# Tuning an antibody Fv against a non-cytoplasmic protein

The target is a non-cytoplasmic protein, and the short chain used here may be just one domain of it. Its binding site is built mostly from β-strands and their connecting loops.

Target sequence: MNYRDFITDCISGGYNVHISVTEKRVHIISEMTSASYPKKEINLDELQAYVYYMNNFGSQITTEGL

Starting antibody Fv: VH: QVQLEQSGAEVKKPGSSVKVSCKASGPSFTNYFISWVRQAPGQGLEWMGRINLNNGRTNYAQKFQGRVTFTADKSTATSYMELRSLKSEDTAVYYCARKRVYSDLNAMDVWGLGTTVTVSS VL: DIVMTQSPLSLPVIPGEPASISCRSSQSLPNSNVITPVDWYLQKPGQSPQLLIYLLDTRYSGVPDRFSGSGSGTDFTLTISRVEAEDVGVYYCLQGGQGGTYTFGGGTKLEIK

Predicted starting complex, target first:
Amino acid sequence: MNYRDFITDCISGGYNVHISVTEKRVHIISEMTSASYPKKEINLDELQAYVYYMNNFGSQITTEGL
Amino acid sequence: QVQLEQSGAEVKKPGSSVKVSCKASGPSFTNYFISWVRQAPGQGLEWMGRINLNNGRTNYAQKFQGRVTFTADKSTATSYMELRSLKSEDTAVYYCARKRVYSDLNAMDVWGLGTTVTVSS
Amino acid sequence: DIVMTQSPLSLPVIPGEPASISCRSSQSLPNSNVITPVDWYLQKPGQSPQLLIYLLDTRYSGVPDRFSGSGSGTDFTLTISRVEAEDVGVYYCLQGGQGGTYTFGGGTKLEIK
Repeated sequence: MNYRDFITDCISGGYNVHISVTEKRVHIISEMTSASYPKKEINLDELQAYVYYMNNFGSQITTEGL
Repeated sequence: QVQLEQSGAEVKKPGSSVKVSCKASGPSFTNYFISWVRQAPGQGLEWMGRINLNNGRTNYAQKFQGRVTFTADKSTATSYMELRSLKSEDTAVYYCARKRVYSDLNAMDVWGLGTTVTVSS
Repeated sequence: DIVMTQSPLSLPVIPGEPASISCRSSQSLPNSNVITPVDWYLQKPGQSPQLLIYLLDTRYSGVPDRFSGSGSGTDFTLTISRVEAEDVGVYYCLQGGQGGTYTFGGGTKLEIK
């Protein structure tokens, strides 16, 4: 599952999202379940822009390491 | 430090209900889950479900759906697990555990000492 | 709800030697590099469970660096690089399913030979 689709599914379900970027992985943590992606498979600039966009429309996405 | 204080041991008859409490002590925290996990004698851990203390949302394992109800009282920092229609196989130690919301620490990091529930005729 | 199959059921080890504990998830994933993270817990004799590893490979505060977690696809591993006597107990993996419920593995009892 694409990371944007995972985030969107969580937000649509009414769940908050926390994003943790480590040396090797990006963890997308929801209140219900989580997905973990190899960092090299994620465009971090696009992720940051997506987070900014979603939060402007009232989502509560928190980040660490981004 | 958060500590979880659970109510005392219970002896129950088949067909009755039990309500176990779990009180958070120490510094007040918001934005967490309380999870309930049980362990029958000599057996492994069994996840029963959880309650989100901010919004009251619950999730129950399929095995317990319809038999268990979680509730919480924010003003006393206490959550409750009620298990109905008790059977002898419900004899177990029942743990509560805390899980933070909005945090990298997305796991059960603080556990109660457990409440023994014995169901016998 | 998912099923977590944990192996071995019993793991006798010699102090100072490595140990490895496996969990397999019934949860089907389309890409082995994209995973649902697993947590690991230890229950020492007579105690409540305690958190060891969360988010697949992150050690909880105070957990020695001889404990490490890894995984891909549906296969997850807890590794203890050098077992110490204080490590005895039952180890459990935990994973969340798509419906927001969680499932423990059946447990692995680590014992000193």

Numbering is sequential along each chain. Antibody residues are marked VH or VL, and unmarked residues belong to the target. At the outset, VH meets Asn16, His18, Ser20, Ile29 and Glu31, while VL lies against Arg25, His27 and the strand from Ser34 to Pro38.

Every structure and binding effect below is computed, and none is measured. Each mutant is compared with the parent sequence, the best design so far, which carries on unless a replacement is announced.

## VH Ser103Arg

VH Ser103 only grazes His18 and Ile29. Would arginine here help or hurt the interaction?

Prediction: It hurts.

The mutant cannot be placed reliably on the target. A long, charged side chain may be hard to accommodate where serine sits.

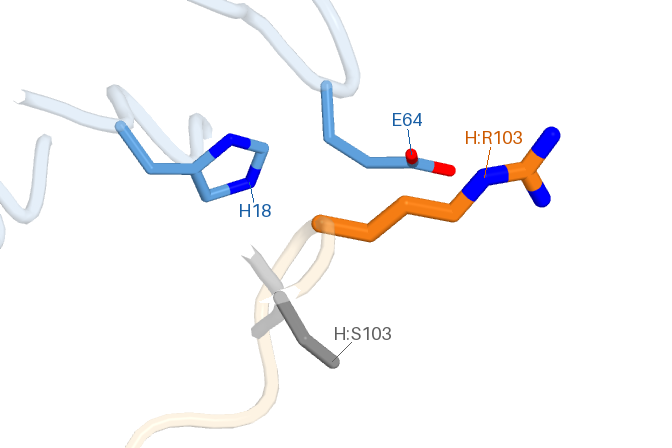
VH Ser103Arg near His18 and Glu64, with the old side chain gray, the new one orange and target residues blue. Only one of the repeated predictions is pictured each time, with dashes for its possible hydrogen bonds; the text counts only contacts that most of the models share.

## VH Tyr102His and VL Leu55Phe

VH Tyr102 packs and hydrogen-bonds with Asn16, and VL Leu55 rests on His27 and Ile29. What is the expected effect of histidine and phenylalanine in their places?

Prediction: Binding is expected to diminish greatly.

No dependable binding mode emerges. Histidine might miss the hydrogen bond, or phenylalanine might crowd the strand, but the pair cannot be separated.

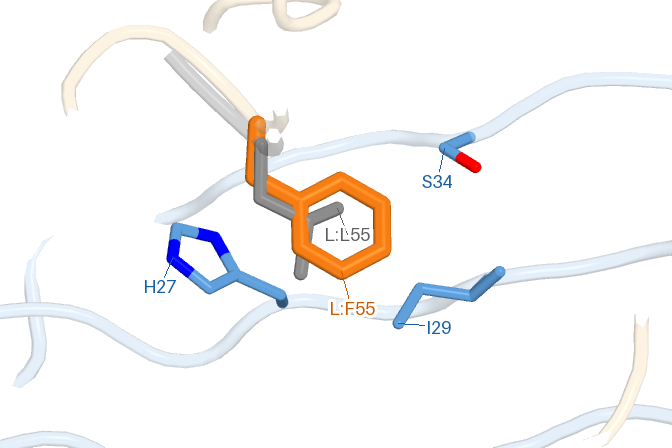
VL Leu55Phe with His27, Ile29 and Ser34.

## VH Asp104Thr and VL Ile35Gln

VH Asp104 hydrogen-bonds to His18 and Ser20, close to the like-charged Glu64. VL Ile35 lies against Ser36, backbone bonded to backbone. Briefly: threonine and glutamine here, and binding?

Prediction: They impair it.

The complex becomes uncertain. Threonine removes a charge conflict but may sacrifice hydrogen bonds, and glutamine could share the blame.

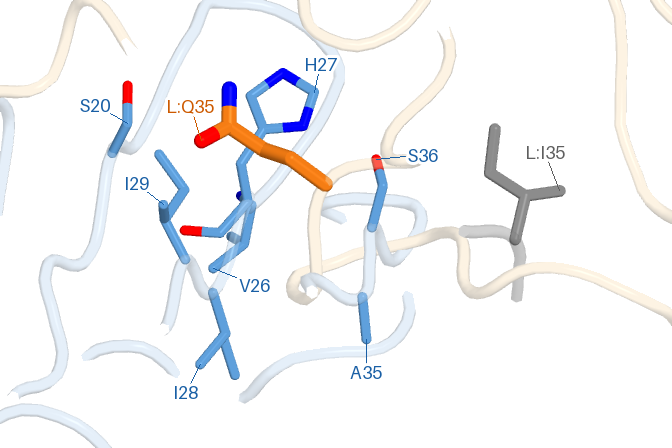
VL Ile35Gln, overlaid on the parent's pose, with nearby residues including His27, Ala35 and Ser36.

## VH Asn106Trp and VL Leu55Gln

Both VH Asn106 and VL Leu55 touch Ile29, and the leucine also meets His27. Would tryptophan and glutamine leave the Fv binding any differently?

Prediction: Yes, much more weakly.

The Fv finds no convincing position. Added bulk and added polarity around the hydrophobic Ile29 are both plausible causes.

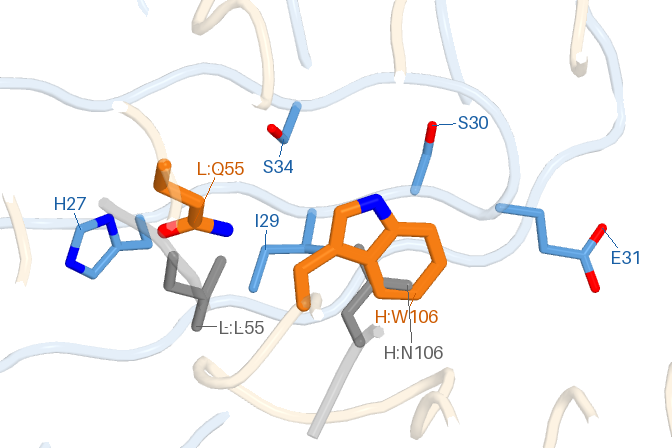
VH Asn106Trp and VL Leu55Gln around His27, Ile29 and Ser30.

## VH Tyr102Phe and VL Ile35Thr

Phenylalanine replaces the VH tyrosine bonded to Asn16, and threonine replaces the VL isoleucine against Ser36. Does this help or hurt?

Prediction: It hurts.

The new contacts are too uncertain to read. Phenylalanine lacks tyrosine's hydrogen-bonding hydroxyl, which may matter, though neither substitution is isolated.

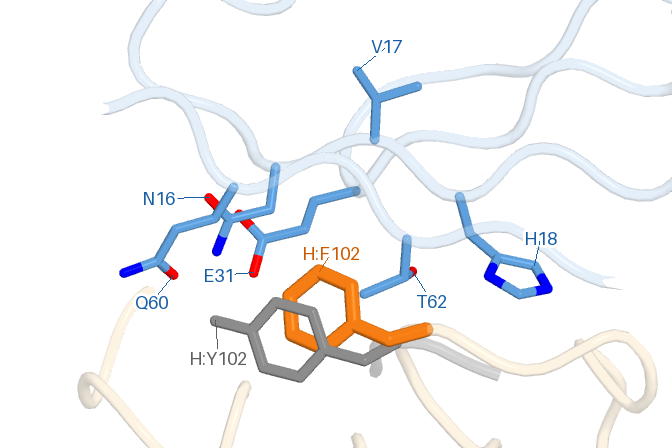
VH Tyr102Phe with neighbors including Asn16, His18 and Glu31.

## VH Arg57Met and VL Pro37Arg

VH Arg57 forms a salt bridge with Glu31 and leans on Tyr15. VL Pro37 nestles against Ser34 and Ser36. What should we expect from methionine and arginine, respectively?

Prediction: Sharply diminished binding.

The modelled complex is unreliable. Methionine cannot form the salt bridge, and arginine gives up proline's compact rigidity, so either could be responsible.

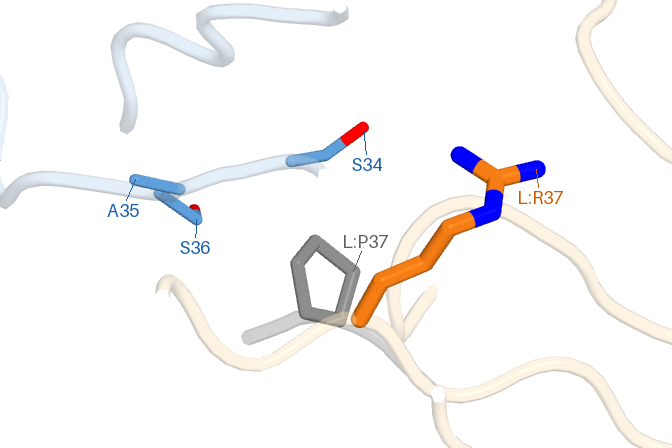
VL Pro37Arg, overlaid on the parent's pose, beside Ser34, Ala35 and Ser36.

## VL Ile35Thr and VL Leu56Ile

VL Ile35 pairs with Ser36, while VL Leu56 lies against Arg25. In brief, what do threonine and isoleucine do to binding?

Prediction: They improve it greatly, and this mutant becomes the parent sequence.

VL Thr35 keeps the backbone bond to Ser36 without the side-chain packing, and VL Ile56 still meets Arg25. Elsewhere, VL Val34 gains contact with Ala35 and VL Gly100 forms a backbone bond with Met32, while VL Asn33 loses Arg25 and Pro38.

The light chain may be settling into a better fit. The credit belongs to the pair, although the result makes VH Tyr102Phe the likelier culprit in the earlier mutant containing VL Thr35.

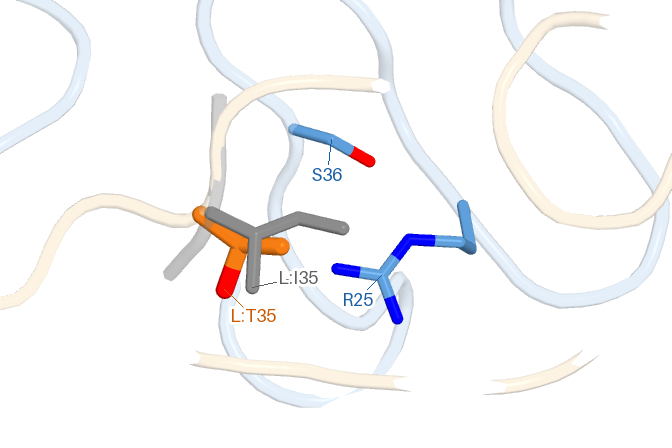
VL Ile35Thr with Arg25 and Ser36.

## VL Thr36Arg and VL Asp57Asn

VL Thr36 just brushes Ser34, and VL Asp57 sits at the fringe of Lys24 and Arg25. Would arginine and asparagine change how the Fv binds?

Prediction: Yes, it binds far more weakly.

No trustworthy arrangement is found. Both substitutions make VL more positive, which may be unwelcome near those basic target residues.

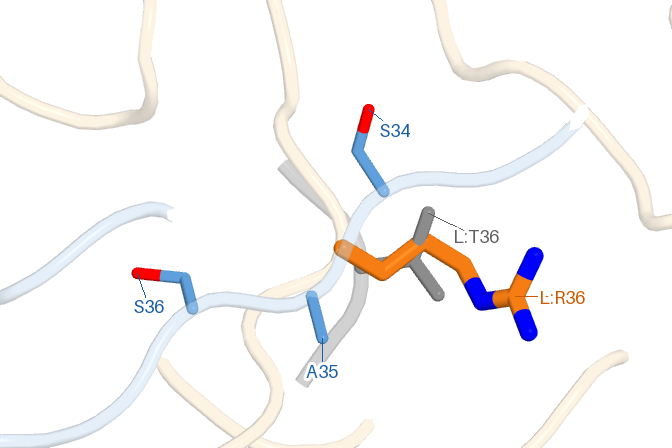
VL Thr36Arg, overlaid on the parent's pose, next to Ser34, Ala35 and Ser36.

## VL Pro37Thr and VL Asp57Met

Threonine replaces the proline against Ser34 and Ser36, and methionine replaces the aspartate near Lys24 and Arg25. Help or hurt?

Prediction: They hurt badly.

The docking is again unclear. Proline may hold the loop in shape and aspartate may offer useful charge, but neither position is tested alone.

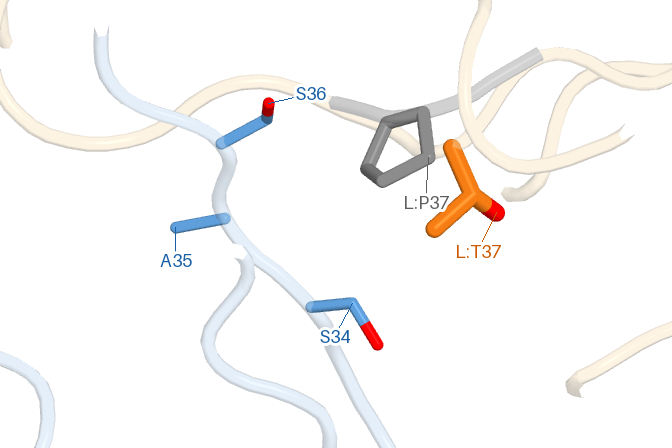
VL Pro37Thr, overlaid on the parent's pose, alongside Ser34, Ala35 and Ser36.

## VH Asp104Gly

Besides its side-chain bonds to His18 and Ser20 and its contact with Glu64, VH Asp104 now makes a backbone bond to His18. What is the expected effect of glycine?

Prediction: Diminished binding.

Only the backbone bond survives. Relieving the repulsion with Glu64 apparently does not pay for losing the side chain's contacts.

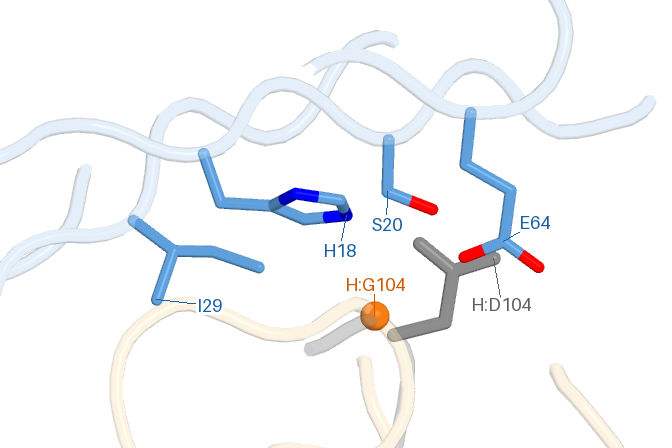
VH Asp104Gly with His18, Ser20, Ile29 and Glu64.

## VH Tyr102Phe and VL Gly100Asn

In this parent, VH Tyr102 touches Asn16 and Glu31 and hydrogen-bonds to the latter. VL Gly100 bonds to the Met32 backbone. In short, phenylalanine plus asparagine, and binding?

Prediction: They impair it severely.

The Fv has no well-defined placement. The missing hydroxyl is again a suspect, but asparagine could also disturb a backbone shape that glycine allows.

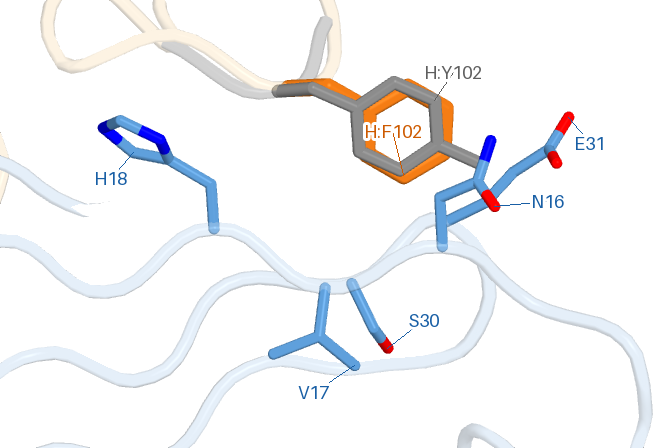
VH Tyr102Phe near Asn16, Ser30 and Glu31.

## VH Tyr102Gln and VH Ser103Thr

Glutamine replaces the tyrosine spanning Asn16 and Glu31, and threonine replaces the serine skimming His18 and Ile29. Would binding differ from the parent's?

Prediction: Yes, it is much weaker.

The model offers no firm contacts to interpret. Glutamine can hydrogen-bond, so its geometry may be unsuitable, or threonine's extra methyl may strain the loop.

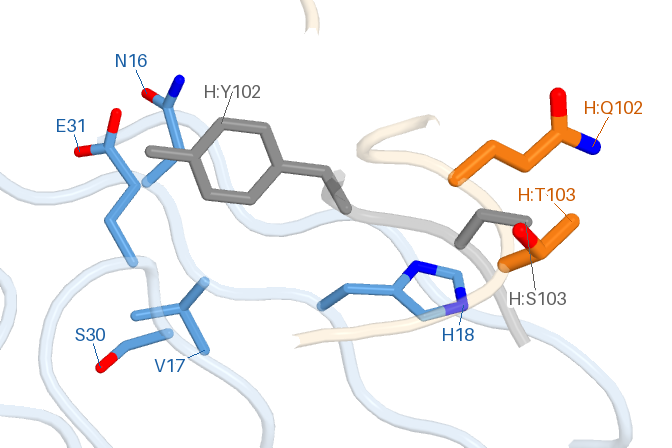
VH Tyr102Gln and VH Ser103Thr with Asn16, His18 and Glu31.

## VH Asn106Tyr

VH Asn106 rests against Ile29. Would tyrosine help or hurt?

Prediction: It hurts.

Tyrosine keeps Ile29 and adds a hydrogen bond to the Ser30 backbone. VL Asn33 regains Pro38 and VL Thr36 bonds to the Ser34 backbone, while VL Val34 loses Ala35. These contacts do not explain the decline, though the earlier tryptophan mutant is also consistent with a dislike of bulk here.

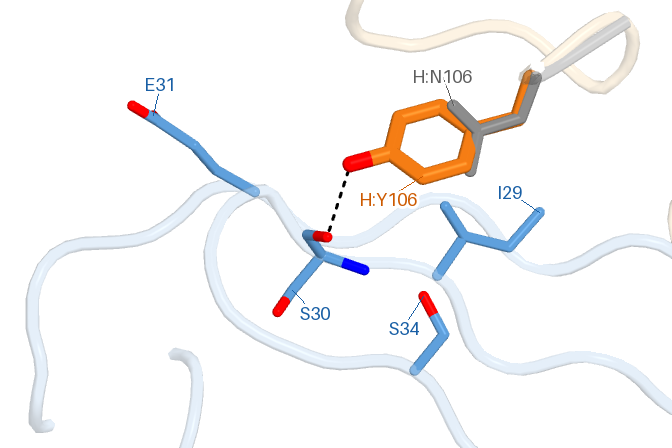
VH Asn106Tyr with Ile29, Ser30, Glu31 and Ser34.

## VL Val34Phe and VL Thr58Ile

VL Val34 contacts Ala35, and VL Thr58 hardly reaches Thr22. What effect is expected from the more hydrophobic phenylalanine and isoleucine?

Prediction: A large loss of binding.

Phenylalanine reaches Met1, Phe6, Ala35 and Tyr37, and isoleucine presses on Thr22. However, VL Gly100 loses its backbone bond to Met32. The extra packing may come at the price of shifting the light chain.

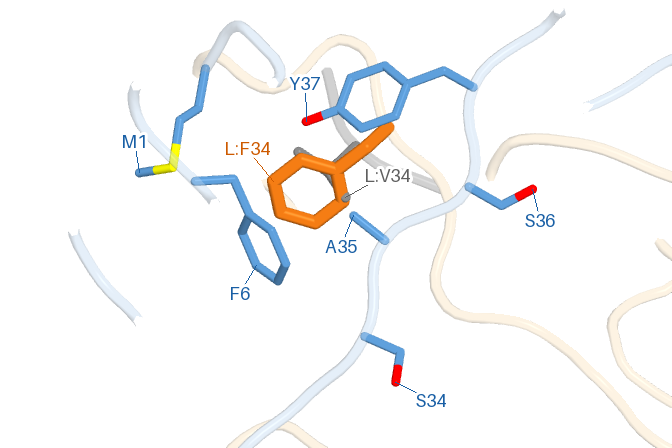
VL Val34Phe with neighbors including Met1, Phe6, Ala35 and Tyr37.

## VH Asp104His and VL Thr58Glu

Histidine replaces the aspartate that bonds to His18 and Ser20 beside Glu64. Glutamate replaces the threonine at the edge of Thr22. Briefly, what happens to binding?

Prediction: It improves, and this mutant becomes the parent sequence.

VH His104 packs and hydrogen-bonds with Ser20, while VL Glu58 makes only glancing contact with Thr22. Histidine plausibly removes the charge conflict while, unlike glycine, still engaging the strand. Glutamate may contribute too.

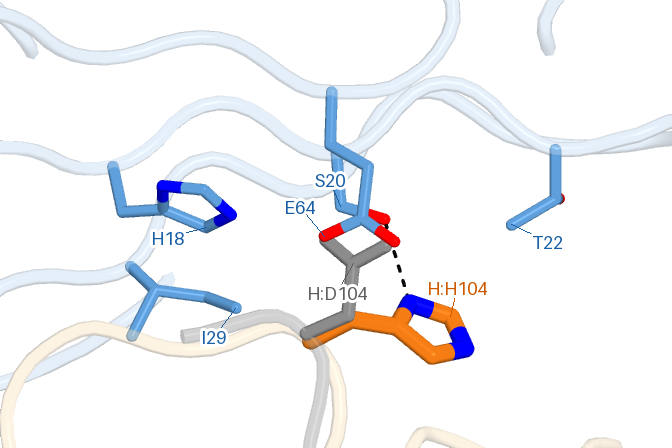
VH Asp104His with His18, Ser20 and Glu64 among its neighbors.

## VL Leu29Phe

VL Leu29 has no consistent contact with the target. Would phenylalanine leave the Fv binding any differently?

Prediction: Yes, more strongly, so this mutant becomes the parent sequence.

The ring reaches Ala35, which VL Pro37 stops touching. VL Asn31 gains a hydrogen bond to Glu41, and VL Asn33 recovers Pro38 and its backbone bond to Arg25. The larger side chain probably fills a gap and helps seat the whole loop.

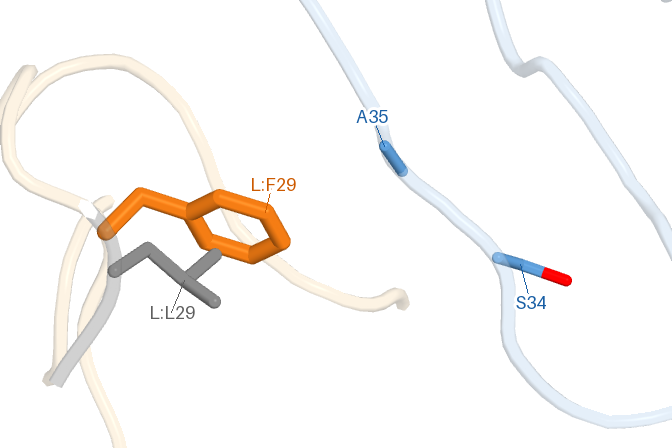
VL Leu29Phe beside Ser34 and Ala35.

## VL Glu58Ile and VL Gly97Ser

VL Glu58 now lies against Thr22, and the VL Gly97 backbone bonds to Thr33. Would isoleucine and serine help or hurt?

Prediction: They hurt.

Both contacts persist, but VL Gln98 loses its hydrogen bond to Thr33. Serine may nudge its neighbor out of place, or the loss of glutamate's charge may matter.

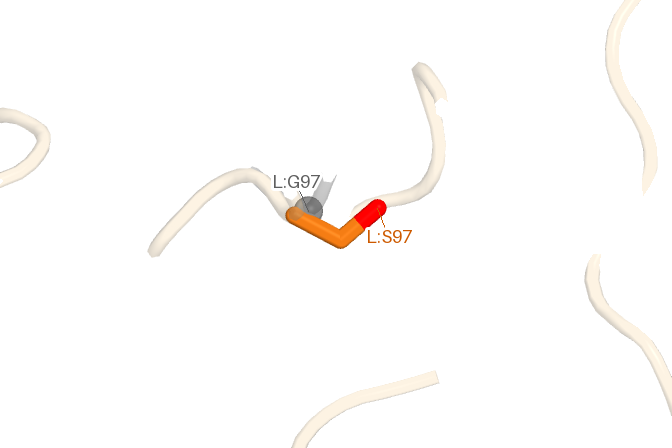
VL Gly97Ser, with no target residue close enough to be drawn.

## VH Tyr102Asn

VH Tyr102 now touches Asn16, Ser30 and Glu31, and hydrogen-bonds to Glu31. What is the expected effect of asparagine?

Prediction: Essentially none, and the parent sequence stays.

Asparagine trades those contacts for a hydrogen bond to the Asn16 backbone. The ring therefore seems dispensable when a polar group finds a suitable partner, something histidine and glutamine may not have managed.

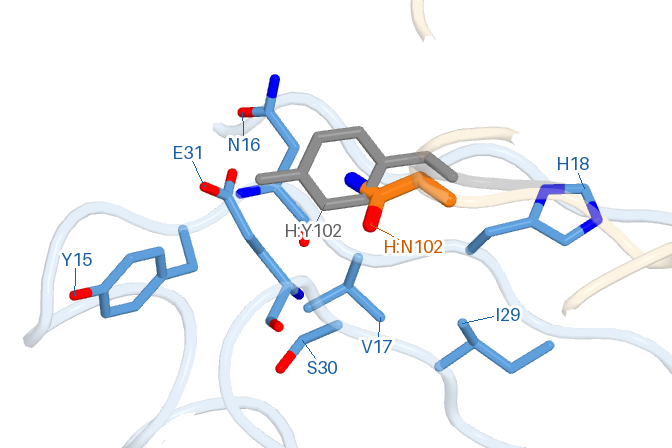
VH Tyr102Asn with neighbors including Asn16, Ser30 and Glu31.

## The resulting design

The best design carries VH Asp104His together with VL Leu29Phe, Ile35Thr, Leu56Ile and Thr58Glu. It is predicted to bind far better than the starting Fv, through a confidently modelled interface.

Final sequence: VH: QVQLEQSGAEVKKPGSSVKVSCKASGPSFTNYFISWVRQAPGQGLEWMGRINLNNGRTNYAQKFQGRVTFTADKSTATSYMELRSLKSEDTAVYYCARKRVYSHLNAMDVWGLGTTVTVSS VL: DIVMTQSPLSLPVIPGEPASISCRSSQSFPNSNVTTPVDWYLQKPGQSPQLLIYLIDERYSGVPDRFSGSGSGTDFTLTISRVEAEDVGVYYCLQGGQGGTYTFGGGTKLEIK

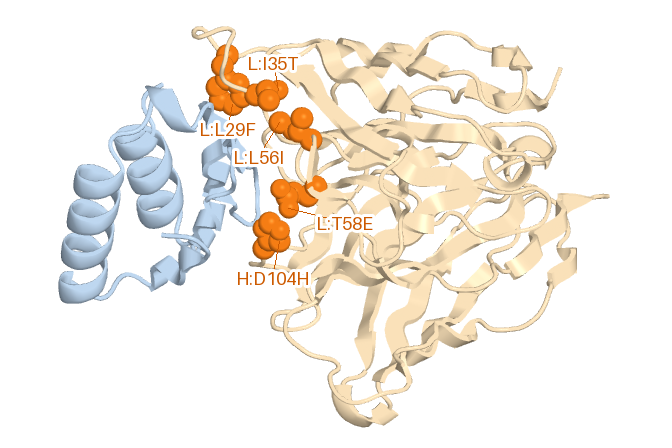
The whole final complex, with the target pale blue, the Fv pale orange and side chains that differ from the start as orange spheres.

## What this target wants from a binder

On the VH side, the predictions favor keeping Glu31 surrounded by VH Phe33, Arg50, Asn52 and Arg57, the last supplying a salt bridge. VH position 102 suits a well-placed hydrogen-bonding side chain, either tyrosine or asparagine. VH position 104 appears to prefer a non-acidic side chain that still bonds to Ser20, as histidine does. Near Ile29, the modest VH Ser103 and Asn106 fare better than arginine and tyrosine, respectively.

On the VL side, the favored design grips Met32 through Ser36 with hydrogen bonds, mostly involving backbone, from VL Thr35, Thr36, Gly97, Gln98 and Gly100. VL Phe29 covers Ala35, the compact VL Val34 and Pro37 fit along the strand, and VL Asn31 and Asn33 bond to Glu41. VL Leu55 and Ile56 provide aliphatic packing against His27 and Arg25, with the acidic VL Asp57 and Glu58 nearby.

The predictions argue against stripping the side chain from VH position 104, introducing arginines at the tested sites, or adding bulk that costs existing hydrogen bonds. Much of this evidence comes from paired substitutions, so it applies most firmly to the combinations tried.